# Reading a phenylalanine-rich site, one substitution at a time

A phenylalanine, the first of four in a row, is the signature of this site. It sits on a strand of the target, a DUF4440 domain-containing protein from Massilia (the sequence may be one domain of it). An 88-residue minibinder lays a strand of its own alongside, and its helices and loops cover the greasy surface nearby.

Target sequence: MRLALLYAEDASVLLPTGQTLRGRDAIAAYYSKLPAVKERDRRRIGPRKFFFFPPVVHATATASGRHGEKHSFLDILVQQSDGSFLFSFSSWTLR

Starting binder sequence: MRLLFVELLSKEPVREKLKEEDYEVLGEAIVKFRDGKEADISLLREKATGKPFLKARRKGSKKYGLKELTKEEFEEQESLFFPPELVR

The two are predicted to dock like this:
């Protein structure tokens, strides 16, 4: 549940399959089924870019798989009334 | 989540030298601001202690900010530096 707490209650995640997960419970359930990601596997991620335009911040990244496959990531964070940020939307696509 | 790189960049930086061989770079990012300015941020681990740090420097500056992270802060910064789909 910890990772899902970084998402707003009404957040959405768009999976590479085209399926959209809506709400923390669906997001938590999905992430609980994924295998852990080893720290060394994070090395294939290109530079993260933040566009800090509050109250909305978006972040992009790309990653290359071992066989040349390309992944694109988009995350949108929205500032809450207490000034903190939560993810409102995440997507992971294959190119 | 608190965006700690914003807090770190808002302080006057005083550090000018870092022994880079003492730290492992865990992640790097670029921050773009509305006015077109940029900053470089890094998630680091001090090799001797295993302690995590956040480093932030405005582009073009010789000075930088550095902050030791608590375990909770580090876990949140991982979710910012790496797409959350990859932290699990």
């Amino acid at each position: 549940m910890r990772l899902a707490l970084l998402y707003a209650e009404d957040a959405s995640v768009l999976l590479p399959t085209g399926q959209t997960l809506r709400g923390r419970d669906a997001i938590a359930a999905y992430y609980s089924k994924l295998p852990a990601v080893k720290e060394r596997d994070r090395r294939r991620i290109g530079p993260r870019k933040f566009f800090f335009f509050p109250p909305v911040v978006h972040a992009t990244a790309t990653a290359s798989g071992r066989h040349g496959e390309k992944h694109s990531f988009l995350d949108i964070l929205v500032q809450q009334s207490d000034g903190s940020f939560l993810f409102s939307f995440s997507s992971w696509t294959l190119r | 989540m608190r965006l700690l790189f914003v807090e770190l960049l808002s302080k006057e930086p005083v550090r000018e030298k870092l022994k880079e061989e003492d730290y492992e770079v865990l992640g790097e990012a670029i921050v773009k601001f509305r006015d077109g300015k940029e900053a470089d941020i890094s998630l680091l681990r001090e090799k001797a202690t295993g302690k995590p740090f956040l480093k932030a420097r405005r582009k073009g500056s010789k000075k930088y900010g550095l902050k030791e992270l608590t375990k909770e802060e580090f876990e949140e910064q991982e979710s910012l530096f790496f797409p959350p789909e990859l932290v699990r």

That phenylalanine is the target's Phe50, followed by Phe51, Phe52 and Phe53. The binder's Ala29 to Lys32 run beside this stretch, with backbone hydrogen bonds from Ile30 and Lys32. Its N-terminal loop reaches target Phe52, Phe85 and Phe87, while its C-terminal loop, from Phe82 to Arg88, crosses a patch that includes target Ile45, Phe73 and Trp92.

Everything here is computed: the complexes are predicted structures, and each verdict on binding is read from those models, not from an experiment. Each variant is compared with the working design, meaning the best one so far.

## Variant 1: Glu85 to Gly

Q: Glu85 is in the binder's C-terminal loop, against target Tyr31, Phe73 and Trp92, with its negative charge close to the target's Asp75. What happens when glycine removes the side chain?

A: The variant is a better predicted binder, and Gly85 joins the working design. Glycine only grazes Phe73 and Trp92, but neighboring Leu86 now reaches target Asp41 and Arg44. A likely reason is that two negative charges no longer face each other.

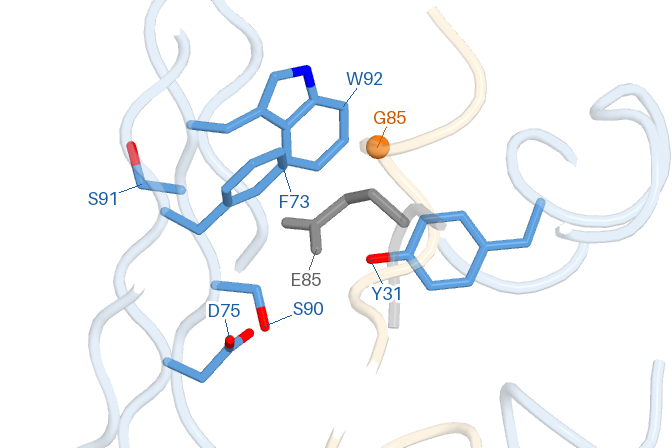
Glu85 to Gly, with the old side chain in gray, the new residue in orange and target residues including Phe73, Asp75 and Trp92 in blue. Dashes in these pictures mark polar contacts in a single prediction; the text goes by what most predictions agree on, which may be fewer bonds.

## Variant 2: Glu28 to Asp with Val87 to Leu

Q: Glu28, on the binder's first strand, pairs through its backbone with target Arg48. Val87, in the C-terminal loop, lies against target Leu34, Pro35 and Val37. Can both take these close relatives?

A: Predicted affinity stays about level, so neither substitution is kept. Asp28 loses the backbone pairing and Leu87 has no lasting contact with the target. The contacts do not explain why these losses cost so little.

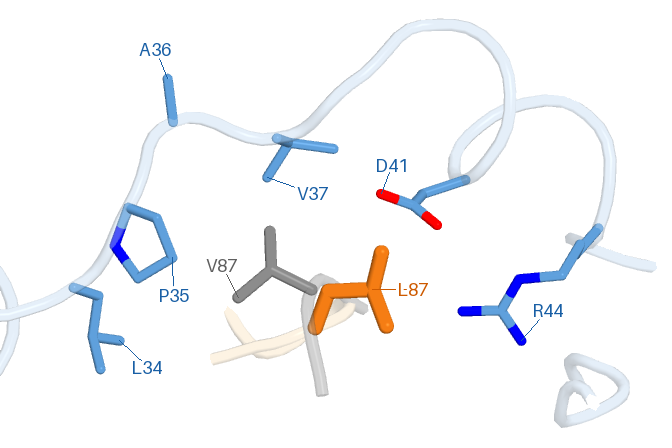
Val87 to Leu, near target Leu34, Pro35 and Val37.

## Variant 3: Leu86 to Met

Q: Leu86, in the C-terminal loop, touches target Asp41, Ile45 and Phe73, and its backbone hydrogen-bonds to Arg44. Does the longer, more flexible methionine suit this patch?

A: Binding is predicted to be about the same, and leucine stays. Met86 keeps Ile45 and Phe73 and adds Arg42, but gives up Asp41 and the Arg44 hydrogen bond. Both side chains are nonpolar and of similar size, which probably accounts for the even result.

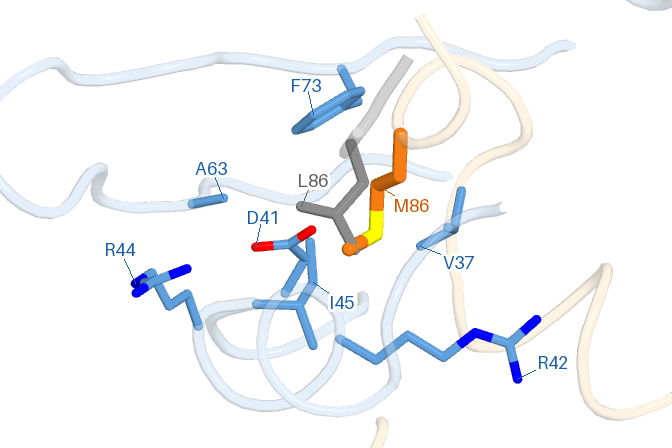
Leu86 to Met, beside target Arg42, Ile45 and Phe73.

## Variant 4: Leu80 to Ile with Phe81 to Gln

Q: Near the end of the second helix, Leu80 rests against target Phe50 and Phe87 while its backbone hydrogen-bonds to Arg48. Phe81 only brushes Ile45 and Arg48. What if one changes shape and the other turns polar?

A: The pair is computed to be neutral, and the working design is unchanged. Ile80 holds Phe50 and the Arg48 hydrogen bond but loses Phe87; the backbone of Gln81 gains its own hydrogen bond to Arg48. Phe81 had little contact to lose, which may be why a polar residue is tolerated.

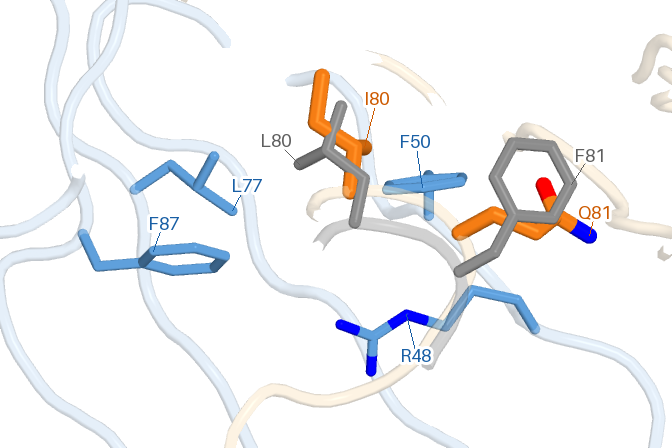
Leu80 to Ile and Phe81 to Gln, near target Arg48, Phe50 and Phe87.

## Variant 5: Ala29 to Arg with Phe81 to Tyr

Q: Ala29 is a small residue on the first strand, tucked against target Arg48 and Phe50. Phe81, on the second helix, grazes Ile45 and Arg48. Is there room for a long, charged side chain at 29, with a hydroxyl added at 81?

A: Predicted affinity falls sharply, and both substitutions are dropped. Arg29 still meets Arg48 and Phe50, but now sets positive charge beside positive charge, while Tyr81 touches what Phe81 did. The charge clash is a plausible cause, though the two changes were not separated.

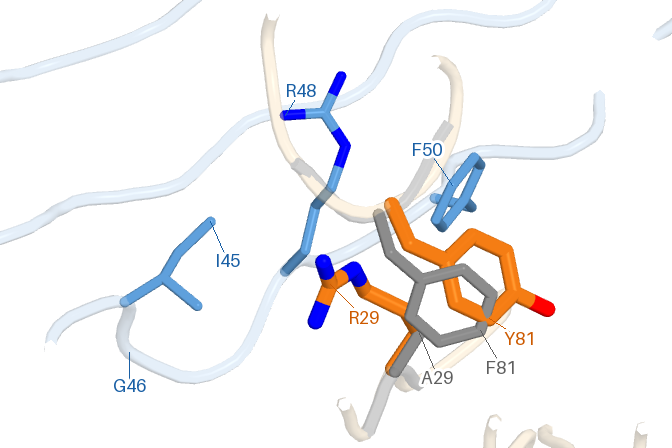
Ala29 to Arg and Phe81 to Tyr, around target Ile45, Arg48 and Phe50.

## Variant 6: Glu28 to Val with Phe33 to Glu

Q: Glu28 pairs through its backbone with target Arg48, and Phe33, at the far end of the same strand, lies on target Phe52. What follows from making the first greasy and the second charged?

A: The variant is predicted to bind about as well as the working design, which stands. Val28 keeps the backbone pairing and adds contact with Pro47, while Glu33 merely skims Phe52 and Phe53. One change may offset the other, but the pair cannot show that.

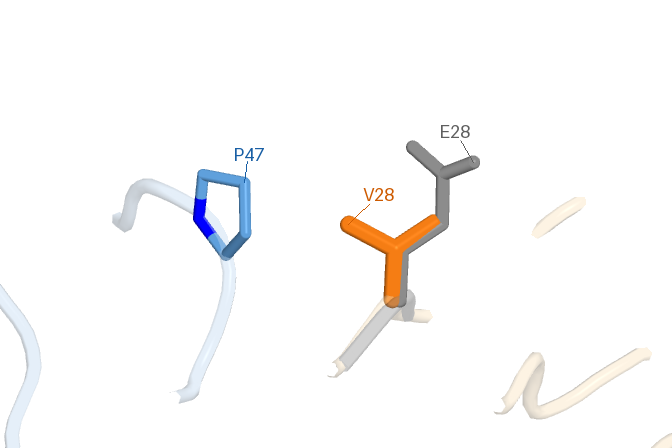
Glu28 to Val, next to target Pro47.

## Variant 7: Leu80 to Lys

Q: Leu80 is back under test, alone this time. It rests on target Phe50 and Phe87, with its backbone bonded to Arg48. Will lysine serve in its place?

A: It is computed to be unfavorable, and leucine stays. Lys80 keeps the backbone hydrogen bond and the contact with Phe50 but leaves Phe87. Isoleucine lost Phe87 too without a predicted penalty, albeit alongside another change, so the likelier problem is a charge in greasy surroundings.

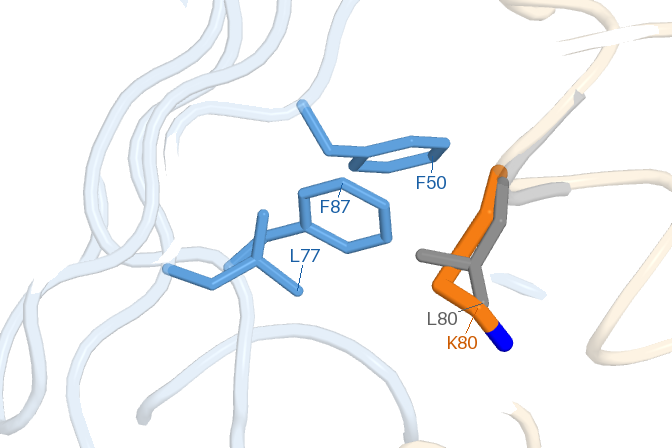
Leu80 to Lys, facing target Phe50 and Phe87.

## Variant 8: Gly85 to Pro

Q: Gly85, carried in the working design, only grazes target Phe73 and Trp92. Does a rigid, nonpolar proline do more there?

A: Predicted affinity holds steady, so glycine remains. Pro85 settles on Trp92, and neighboring Pro83 and Pro84 gain contacts, but Glu75 loses its salt bridge with target Arg2 and Leu86 lets go of Asp41. Gains and losses may roughly cancel.

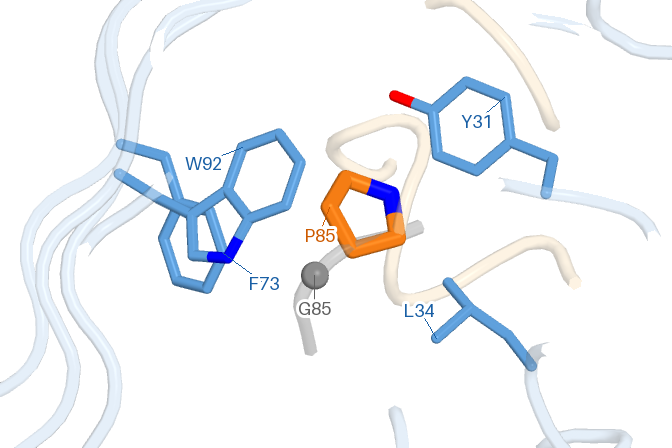
Gly85 to Pro, near target Phe73 and Trp92.

## Variant 9: Phe33 to Tyr

Q: Phe33 lies on target Phe52. What does a single added hydroxyl do?

A: Very little: the variant is predicted to be on par with the working design, and phenylalanine is retained. Tyr33 rests on Phe52 just as before. The aromatic ring, common to both, probably supplies most of the contact.

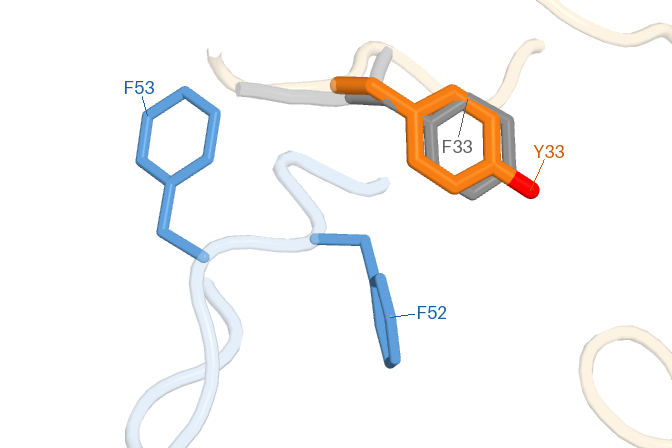
Phe33 to Tyr, against target Phe52 and Phe53.

## Variant 10: Phe33 to Tyr with Glu75 to Asp

Q: Here the same tyrosine, at the position touching target Phe52, is joined by a change on the second helix, where Glu75 forms a salt bridge with target Arg2. Can a shorter acid hold that partner?

A: It does not hold it, yet predicted binding is about unchanged and neither substitution is adopted. Asp75 has no lasting contact with the target, presumably because its side chain is shorter. The Arg2 salt bridge seems to count for little in the prediction.

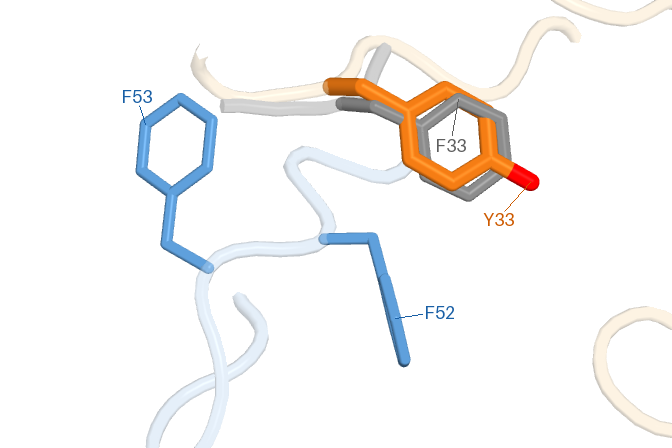
Phe33 to Tyr in the paired variant, with target Phe52 and Phe53.

## Variant 11: Lys32 to Ile with Leu86 to Met

Q: Lys32, on the first strand, pairs through its backbone with target Phe50 and Phe52 and lies against Phe51, its positive charge close to target Lys49. Leu86 touches Asp41, Ile45 and Phe73, with a backbone hydrogen bond to Arg44. What do isoleucine and methionine do together?

A: The pair is predicted to improve binding, and both Ile32 and Met86 enter the working design. Ile32 keeps the backbone pairing and Phe51; Met86 touches Val37, Asp41, Arg42, Ile45 and Phe73. Methionine alone was neutral earlier, so relief of the charge clash with Lys49 is a reasonable suspect, but Lys32 to Ile was never tried by itself.

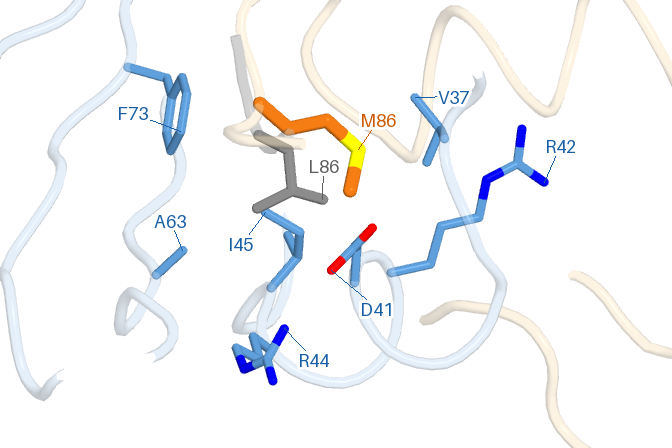
Leu86 to Met in the paired variant, among target Val37, Asp41, Arg42, Ile45 and Phe73.

## Variant 12: Phe82 to Glu

Q: Phe82 opens the C-terminal loop and covers target Arg42 and Ile45. Could a negative charge do better beside that arginine?

A: The variant is a poorer predicted binder, and phenylalanine stays. Glu82 leaves both residues and just skims Arg48, while the nearby salt bridge from Glu78 to Arg42 also disappears. Glutamate probably cannot replace the broad nonpolar surface of phenylalanine.

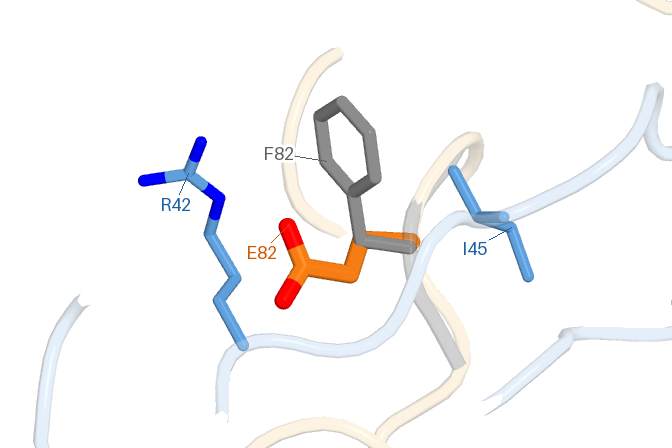
Phe82 to Glu, at target Arg42 and Ile45.

## Variant 13: Met1 to Asp

Q: Met1, in the N-terminal loop, reaches target Leu6 and Phe87 and pairs through its backbone with Phe85. How does aspartate fare at this end of the chain?

A: Predicted affinity falls, and methionine is kept. Asp1 abandons all three partners and has only a slight touch on target Gln79. A small charged side chain is likely a poor match for leucine and phenylalanine.

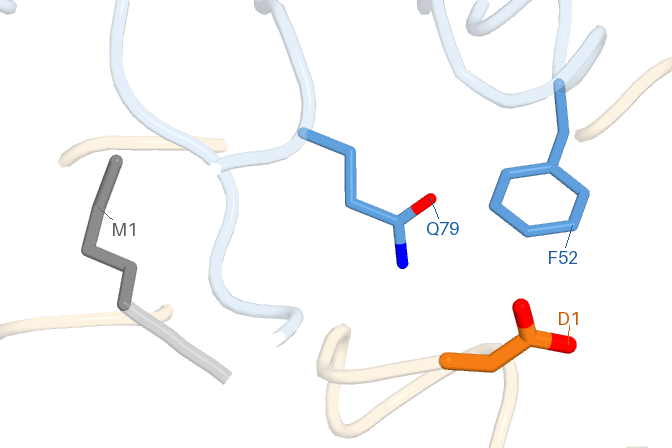
Met1 to Asp, with the old binder laid onto the new pose and target Phe52 and Gln79 drawn.

## Variant 14: Val31 to Ile

Q: Val31, in the middle of the first strand, lies against target Phe50. Is one more carbon useful?

A: The change is computed to be neither favorable nor unfavorable, and valine remains. Ile31 has only light contact with Phe50 and Phe52. With side chains this alike, a small effect is unsurprising.

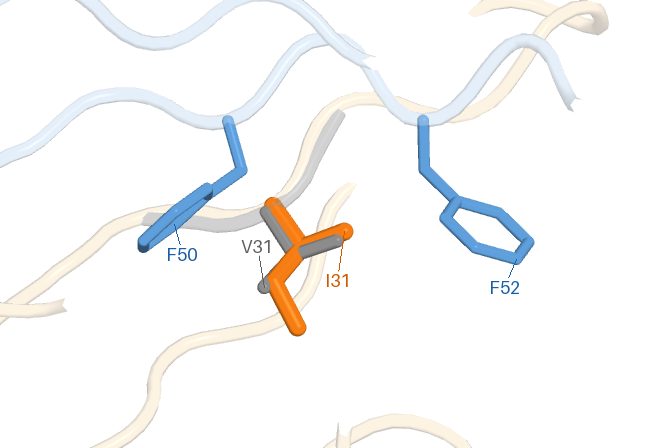
Val31 to Ile, by target Phe50 and Phe52.

## Variant 15: Arg88 to Asp

Q: Arg88, the binder's last residue, lies along target Leu34, Pro35 and Val37, and its side chain hydrogen-bonds to the backbone of Pro35. What does reversing its charge do?

A: It is predicted to impair binding, so arginine stays. Asp88 loses all of these contacts and ends up near target Asp41. Like charges in proximity, along with the missing hydrogen bond, offer a likely explanation.

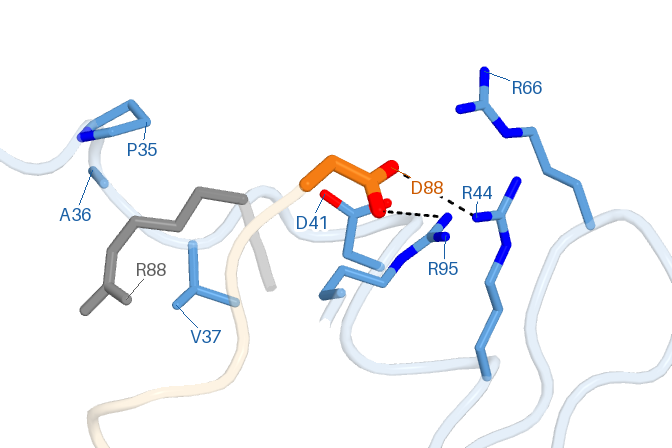
Arg88 to Asp, near target Pro35, Val37 and Asp41.

## Variant 16: Met1 to Arg with Phe81 to Leu

Q: Met1 is tested again for its place on target Leu6 and Phe87 and its backbone pairing with Phe85. Phe81, which grazes Ile45 and Arg48, changes too. Can a long arginine manage at 1 with leucine at 81?

A: This is a poorer predicted binder, and both substitutions are set aside. Arg1 pairs through its backbone with target Ser84 instead, and its side chain loses Leu6 and Phe87; Leu81 makes only light contact. Charge at position 1 is a plausible culprit, as with aspartate, but the pairing leaves this open.

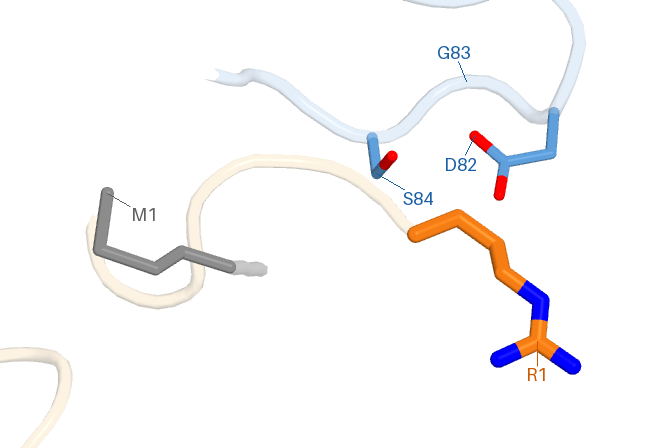
Met1 to Arg, with the old binder laid onto the new pose and target Asp82, Gly83 and Ser84 drawn.

## Variant 17: Ile32 to Val with Arg34 to Tyr

Q: Ile32, now in the working design, touches target Phe51 and keeps its backbone pairing with Phe50 and Phe52. Arg34, just past the strand, lies on Phe53, and its side chain hydrogen-bonds to the backbone of Phe53 and Pro54. What if the first is trimmed and the second becomes aromatic?

A: Predicted binding is about equal, and the working design is left alone. Val32 keeps the pairing and Phe51 and adds Lys49; Tyr34 stays on Phe53 but loses the hydrogen bonds. Aromatic contact may make up for them, though the two effects are not separated.

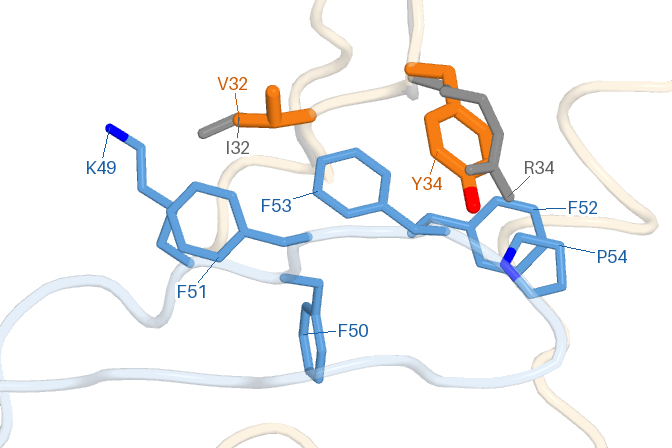
Ile32 to Val and Arg34 to Tyr, along target Lys49, Phe51, Phe53 and Pro54.

## Variant 18: Leu3 to Phe

Q: Leu3, in the N-terminal loop, touches target Phe52 and Phe85. Does a larger, aromatic side chain fit?

A: Predicted affinity rises, and Phe3 is carried into the working design. It keeps both partners and adds Phe50 and Val57, while neighboring Arg2 gains contacts with target Asp82 and Ser84. The larger ring likely covers more of this nonpolar surface.

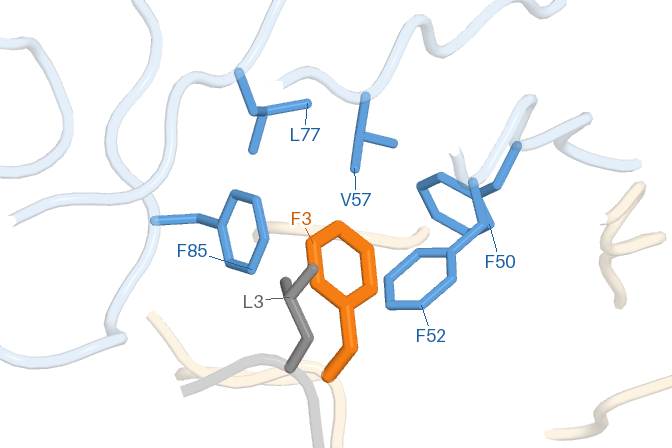
Leu3 to Phe, among target Phe50, Phe52, Val57 and Phe85.

## The final design

The best design overall carries four substitutions: Leu3 to Phe, Lys32 to Ile, Glu85 to Gly and Leu86 to Met. It is a far better predicted binder than the starting design.

Final binder sequence: MRFLFVELLSKEPVREKLKEEDYEVLGEAIVIFRDGKEADISLLREKATGKPFLKARRKGSKKYGLKELTKEEFEEQESLFFPPGMVR

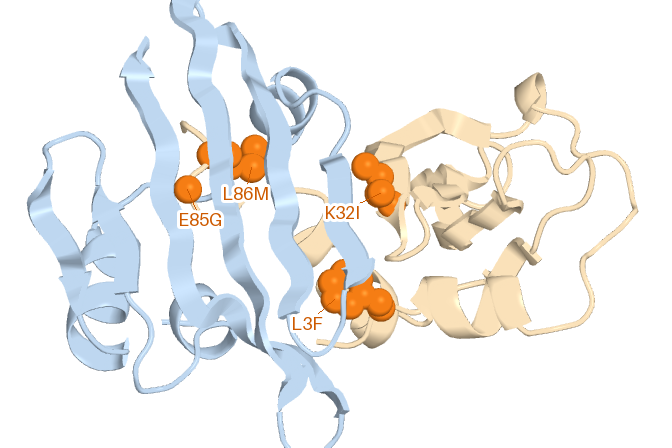
The whole final complex, with the target in pale blue, the binder in pale orange and the side chains that differ from the start as orange spheres.

## What this target wants from a binder

The predictions favor nonpolar side chains facing the phenylalanine-rich strand and its surroundings. At position 3, phenylalanine is preferred to leucine. Position 1 favors methionine: aspartate is predicted to hurt, and arginine does so in a pair. Position 80 suits leucine, seems to accept isoleucine, and is predicted to suffer with lysine. Position 82 favors phenylalanine over glutamate.

On the pairing strand, keep the backbone hydrogen bonds and watch the target's positive charges. Isoleucine at 32 avoids a clash with Lys49, and valine seems to serve as well, though both were tested only in pairs. Small alanine at 29 looks safer than arginine beside Arg48, with the same caution. Positions 31 and 33 are more forgiving: isoleucine and tyrosine, respectively, change little.

In the C-terminal loop, glycine or proline at 85 is predicted to beat glutamate, which sits near Asp75. Leucine and methionine are close to interchangeable at 86. Arginine at 88 is worth keeping for its hydrogen bond to Pro35, whereas aspartate there meets Asp41.

Above all, avoid charges that face their own kind or replace a greasy contact. Lost contacts alone are a weaker warning, since several variants shed some at no predicted cost. Whether any of these designs binds in reality remains unknown.